A minibinder against RcoM, edit by edit

The target was RcoM, the CO-responsive transcriptional regulator of Rhodospirillum rubrum: MDDFAYNLRRAETGVLLLADDLTVTAVSPGALSLLGLDKPGALLGRPILDLHPPPLRPKVAVLLKTARGPSGPAATAVLSLRGGPVLIRASALTGQGETAFALVLTAVGESRETKEGPSARPAPPGYLRKVPLGLGETTEFVDTAGVIYLEADGHYSRVHTAFGHSFCPLALAELERRLDPDQFLRVHRSYIVALAHVRAFRKRESGGLLVMDTGAGDLVPIGRAQVTRLRGLLAI

The starting design was a 66-residue minibinder: GPPPYYFFEKGASLKFLKRISLQDNRNLFRKLLPDESEEYVEYQARGLYNSMQKYIKEEEEKQRRQ

Folding the sequences together gives this model.
């Protein structure tokens, strides 16, 4: 089935490589996009600390000092950059006496992560308990138990609850990874449903329609391959 | 989609880059992308590794012509 590949509208991932002296040696297109830059020359060959406003330099310096240290989880920080908040993870990359650093940037500062390990049970709880809503000065949240379904909206998502819908800054692919698969199922390229909130299933020749537990009984399409999986999960 | 590619700074250490394997890139991205699928990690690892190899070949060609 093609659905496990969920190809390839990835949330923007930026990558930078730094030499040991912290100059930028490589840049991915995603890093340029996240930083609001048009050309790699804005970053390449430049000391990474000189690229940040002076008040942010100590935080970036601490991030990189931590990444230099003993083995362990990636060093992590959230920075407010011109393009918006960015989650940064950093690690040293050591090649026989030489050290470089790799930084991975994502546009959303969420640090709760889901782990995909086929044998890792029980994993530490890394699934989201709340979904972020809206943009602006205040981030609101809805408990995942209140999410009825999620709908793709360009690079972002629309979260549907009993009270209507709201903008969510996370892409559907990221939501799929970060939501508990025992509770949520990606039923279509544009939809994730909460299994507990599926009211009914209407069979079609090729796939079907799910009636969701919204006030209007919203209809969500489900593909043929996912109907088989849904039948097993919901005894239908 | 095509794998991501990278822009490299002129003068990046070829000695260092030549020692970084595809498996090193996989390990790196597993650490830096802990919430991503193994398929996405592989996509990123191959993207960076292939870009490193391309850069190495291009720079060695330039040095041979000097």
């Amino acid at each position: 089935m093609d659905d496990f590949a969920y190809n390839l509208r990835r949330a923007e991932t930026g990558v930078l490589l730094l030499a040991d002296d912290l100059t930028v040696t490589a840049v991915s297109p995603g890093a340029l996009s996240l930083l609001g830059l048009d050309k790699p020359g804005a970053l390449l060959g430049r000391p990474i600390l000189d690229l940040h406003p002076p008040p942010l330099r100590p935080k970036v310096a601490v991030l990189l000092k931590t990444a230099r240290g003993p083995s362990g989880p990636a060093a992590t920080a959230v920075l407010s950059l011109r393009g918006g908040p960015v989650l940064i993870r950093a690690s040293a990359l050591t090649g026989q006496g030489e050290t470089a650093f790799a930084l991975v940037l994502t546009a959303v500062g969420e640090s709760r992560e889901t782990k995909e390990g086929p044998s890792a049970r029980p994993a530490p709880p890394g699934y989201l308990r709340k979904v972020p809503l809206g943009l602006g000065e205040t981030t609101e949240f809805v408990d995942t138990a209140g999410v009825i379904y999620l709908e793709a909206d360009g690079h972002y998502s629309r979260v549907h609850t009993a009270f209507g819908h709201s903008f969510c800054p996370l892409a559907l692919a990221e939501l799929e990874r970060r939501l508990d698969p025992d509770q949520f199922l990606r039923v279509h390229r544009s939809y994730i449903v909460a299994l507990a909130h599926v009211r009914a299933f209407r069979k079609r020749e090729s796939g079907g329609l799910l009636v969701m537990d919204t006030g209007a009984g919203d209809l969500v399409p489900i593909g043929r391959a996912q109907v088989t999986r849904l039948r097993g999960l919901l005894a239908i | 989609g095509p794998p991501p590619y990278y822009f490299f700074e002129k003068g990046a250490s070829l000695k260092f880059l030549k020692r970084i394997s595809l498996q090193d890139n996989r390990n790196l991205f597993r650490k830096l992308l802990p919430d991503e699928s193994e398929e996405y990690v592989e996509y990123q690892a191959r993207g960076l590794y292939n870009s490193m190899q391309k850069y190495i070949k291009e720079e060695e060609e330039k040095q041979r012509r000097q």

The site consisted mostly of β-strands and neighbouring loops. The binder's N-terminal segment ran alongside one strand, with binder F7 and E9 making backbone hydrogen bonds to target V27 and T25. From the binder's helices, F16, L28, F29 and L32 covered a largely nonpolar surface that included target V15, L93, A100, A102 and V104. All structures and changes in binding described here were computed, not measured.

1. Y6E left the modelled interface about level with the start. Binder Y6 had rested on target V15, V27 and S28. In a shifted pose, the glutamate lay against target P40 and took over the backbone bond to V27 from binder F7. The segment apparently slid along the strand, which may have offset the loss of the ring. The start remained the running best.

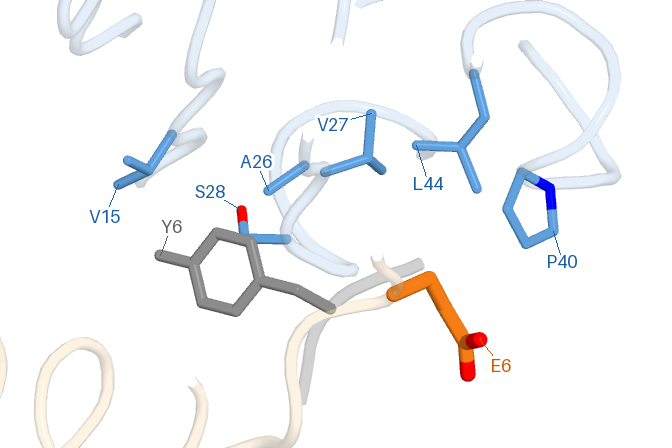
Binder edit Y6E, with the old side chain in gray, the new one in orange, and target residues including V15, V27, S28 and P40 in blue. Dashes in these pictures mark polar contacts in a single prediction; the description keeps to bonds found in a majority of the models.

2. F7M, R19Q and M52V together made no appreciable difference and were not kept. Binder M7 preserved the backbone bond and the contacts with target P29, L32 and P40, suggesting that a flexible nonpolar chain could stand in for the ring. Binder Q19 hydrogen-bonded to target Q96 as arginine had, and position 52 had hardly reached the target to begin with.

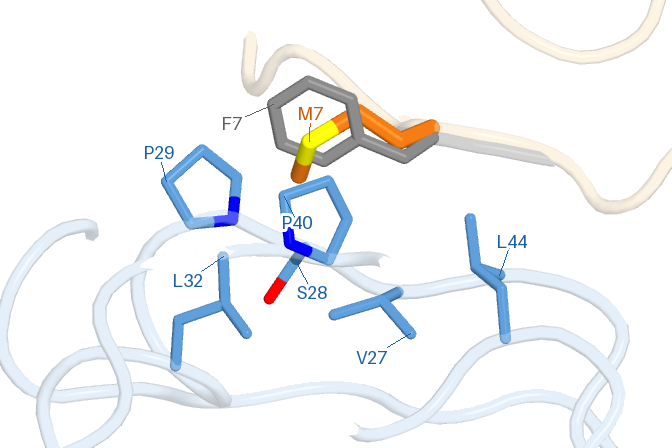
Binder edit F7M beside target V27, S28, P29, L32 and P40.

3. With R19E and L48I, the modelled interface held steady, and the start stayed in place. Despite the charge reversal, binder E19 still hydrogen-bonded to target Q96, whose neutral amide can both donate and accept. Binder I48 touched target L17 just as leucine had.

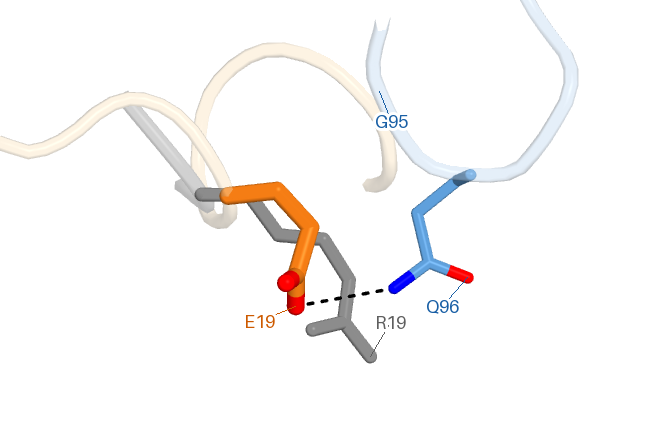
Binder edit R19E next to target G95 and Q96.

4. The mutant carrying Y5P and Y6F showed a slight deterioration and was dropped. Binder P5 only grazed target P29, where tyrosine had packed, while F6 kept target V15 and S28 but lost V27. Thinner packing could explain the cost, though neither edit was tested alone.

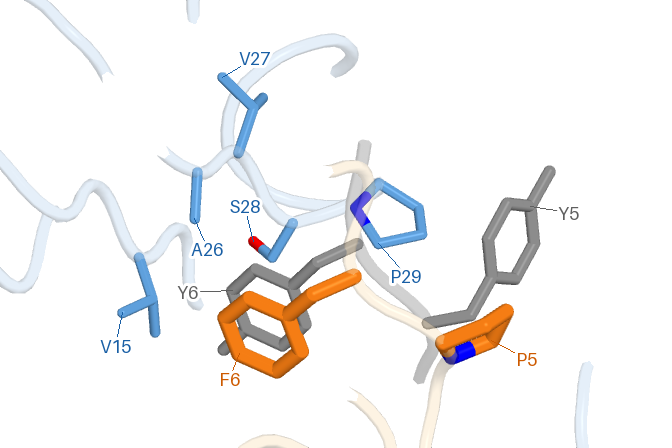
Binder edits Y5P and Y6F near target V15, V27, S28 and P29.

5. F8V with P34Y made the modelled interface deteriorate, so neither was retained. Binder F8 had covered target A26; in the shifted pose, V8 instead paired with the backbone of target T25, and binder Y5 replaced Y6 on target V15 and S28. Binder Y34 kept proline's contact with target R89 and added target E174, R121 and R177. Those extra contacts evidently did not make up for the other changes.

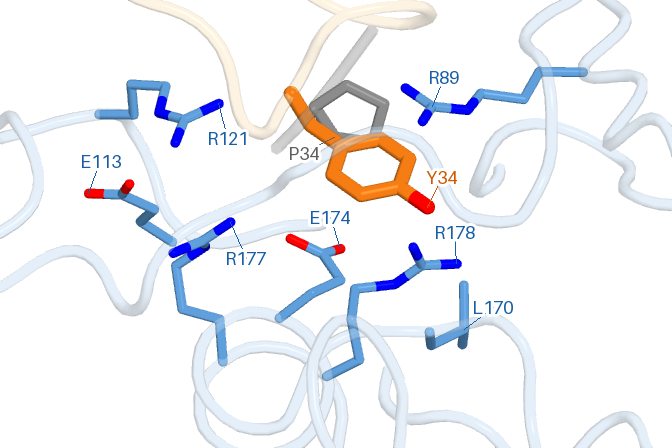
Binder edit P34Y among target R89, R121, E174 and R177.

6. F7Y alone left the modelled interface essentially unchanged and was not adopted. Tyrosine made the same backbone bond to target V27 and touched the same target P29, L32 and P40, with no evident partner for its hydroxyl.

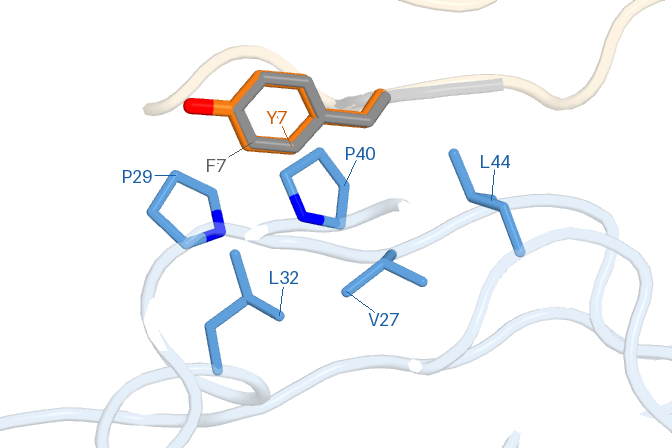
Binder edit F7Y with target V27, P29, L32 and P40.

7. With E9F, the modelled interface improved, and this mutant became the running best. Binder E9 had paired with target T25 and contacted L44 and G45, whereas F9 sat on target A26. The segment had slipped by one residue: binder F7 took over target V15 and S28, and binder F8 now made the backbone bond to V27. A ring suits alanine's small nonpolar surface better than a carboxylate does, which probably favored the new alignment.

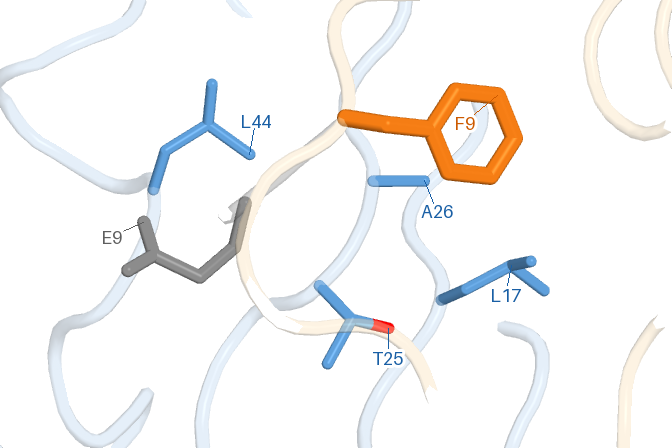
Binder edit E9F near target L17, T25, A26 and L44, with the old binder laid onto the new pose.

8. Adding F7Y and F8E improved the modelled interface slightly, and both were carried forward. Binder Y7, in different surroundings from mutant 6, kept target V15 and S28 and added V27. Binder E8 gave up the ring's contacts with target P29 and L32 but held on to P40 and the V27 backbone bond. Which edit helped could not be separated.

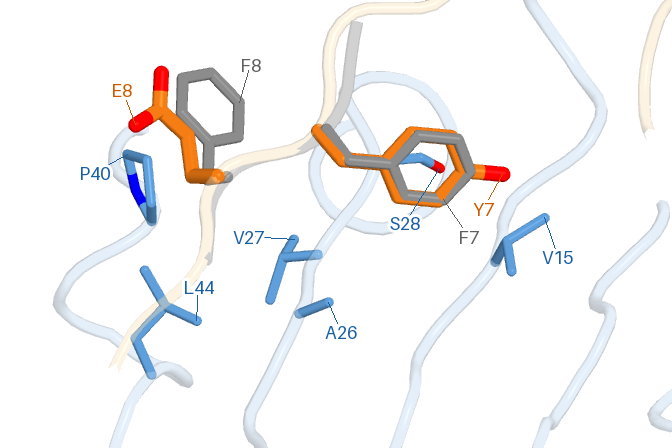
Binder edits F7Y and F8E near target V15, V27, S28 and P40, with the old binder laid onto the new pose.

9. F9M, R19S and E36D brought another slight improvement, and all three joined the running best. The pose shifted, but binder M9 stayed on target A26. Binder S19 lost arginine's hydrogen bond to target Q96 and nestled against G95 and Q96, while D36 lost glutamate's salt bridge to target R9. Elsewhere, binder Y5 gained contact with target P29. This mix of gains and losses offered no clear cause.

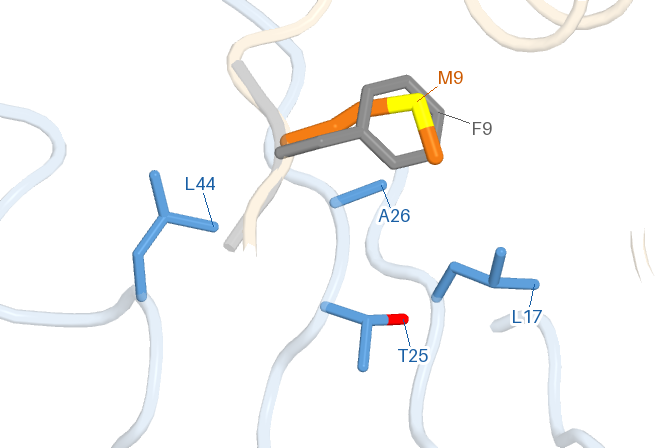
Binder edit F9M beside target L17, T25, A26 and L44.

10. Under E8S, L17W and K31S, the modelled interface deteriorated sharply, and the mutant was discarded. Binder S8 surrendered the backbone bond with target V27 to binder Y7 as the segment slid back to its starting alignment. Binder K31 had hydrogen-bonded to the backbone of target G72 and lain along P73, A74 and S91, a patch that serine scarcely reached. The bulky binder W17 pressed on target L17, which leucine had only brushed. Any of the three could have contributed.

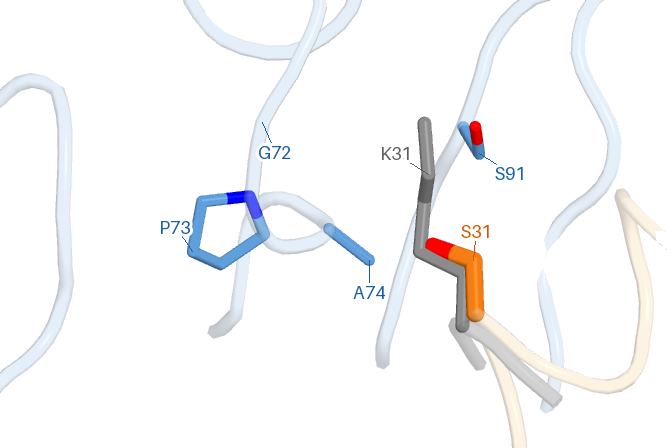
Binder edit K31S with target G72, P73, A74 and S91.

11. E8K had no clear effect on the modelled interface, so glutamate stayed. Lysine kept both the backbone bond to target V27 and the contact with P40, suggesting that the sign of the charge mattered little here.

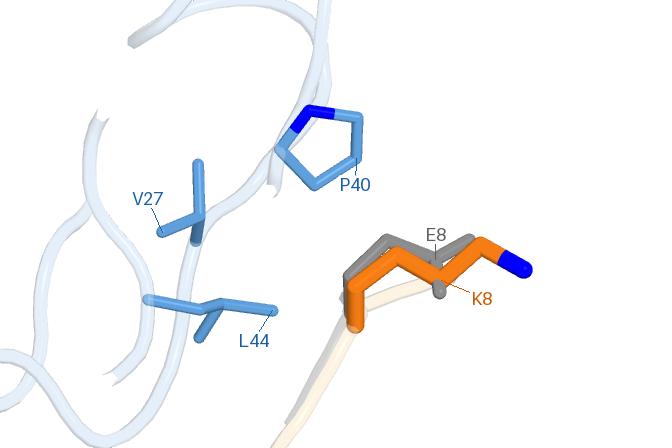
Binder edit E8K next to target V27, P40 and L44.

12. Combining Y5K, E8F and M9F gave a modelled interface on a par with the running best, without displacing it. Binder K5 lost target P29, F8 kept its backbone bond while adding target L32 and L44, and F9 covered target A26 as methionine had. The effects may have been small or may have cancelled.

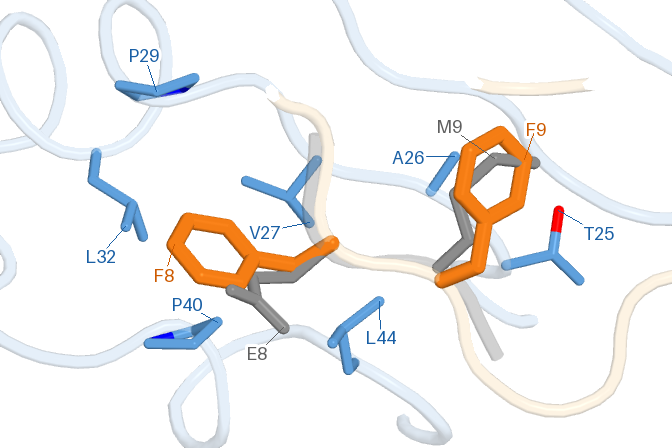
Binder edits E8F and M9F near target A26, V27, L32, P40 and L44.

13. P4D and K31N caused a slight deterioration and were left behind. Binder position 4 went from no stable contact to a glancing one with target R10. Binder N31 lost lysine's bond to target G72 and most of its packing. As with serine, a shorter reach seemed a likely cost, although K31 was never changed alone.

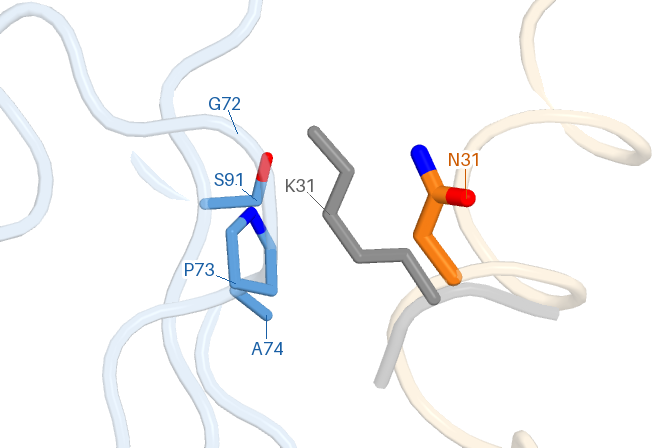
Binder edit K31N with target G72, P73, A74 and S91.

14. When P4D was paired with F29Y, the modelled interface deteriorated severely, and the running best stood. Binder D4 made no lasting contact, and Y29 lay on target V15 and V104 like the phenylalanine before it. However, binder I20, K31 and L32 lost target L93, A74 and A102, respectively. Since the previous mutant also carried P4D and suffered little, F29Y was the likelier cause: a hydroxyl against two valines may lose its water without gaining a hydrogen bond.

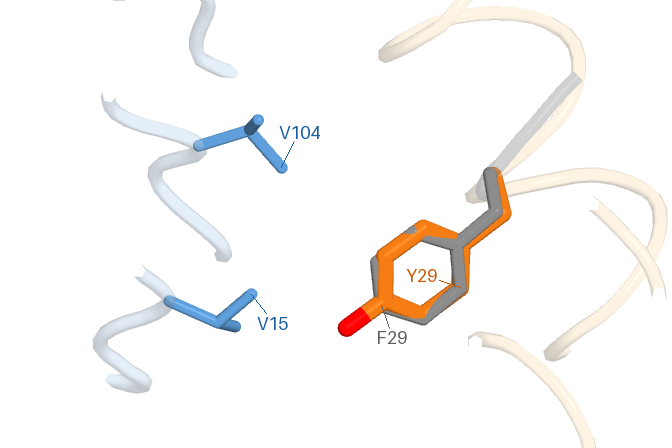
Binder edit F29Y against target V15 and V104.

15. E8F and K10I left the modelled interface much as it was and were not kept. Binder F8 added target P29 and E137 while retaining the V27 backbone bond. Binder I10, like lysine, paired with target T25 and touched L44, consistent with both positions working mainly through their backbones.

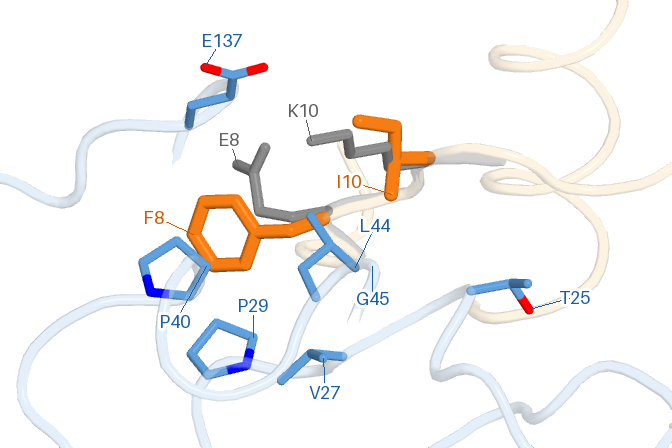
Binder edits E8F and K10I near target T25, V27, P29, P40, L44 and E137, with the old binder laid onto the new pose.

The overall best was mutant 9, which differed from the start by F7Y, F8E, E9M, R19S and E36D. Its modelled interface was greatly improved over the start and was predicted with confidence.

Its sequence was: GPPPYYYEMKGASLKFLKSISLQDNRNLFRKLLPDDSEEYVEYQARGLYNSMQKYIKEEEEKQRRQ

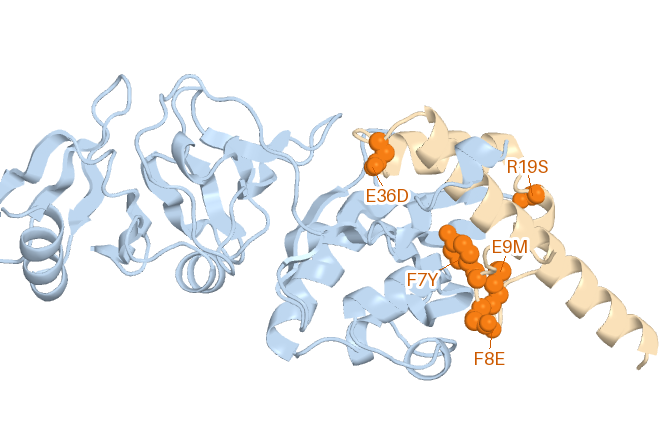
The whole final complex, with the target in pale blue, the binder in pale orange and the side chains that differ from the start as orange spheres.

For this target, the predictions favored an extended segment with binder positions 8 and 10 bonded to the backbones of target V27 and T25. That alignment placed an aromatic residue at binder position 7 on target V15 and S28, and a nonpolar one, methionine or phenylalanine, at position 9 on target A26. Position 8 accepted glutamate, lysine or phenylalanine, and position 10 lysine or isoleucine.

In the helices, the favored design kept hydrophobic binder F16, L28, F29 and L32 over target L93, A100, A102, V15 and V104, although only F29 among these was varied. It also kept the long binder K31 reaching to target G72, while position 19 tolerated several polar side chains. With the caution that these edits came in combinations, the predictions argued against a hydroxyl on the ring at 29, a short side chain at 31, and serine or valine at 8, both of which accompanied a slip along the target strand.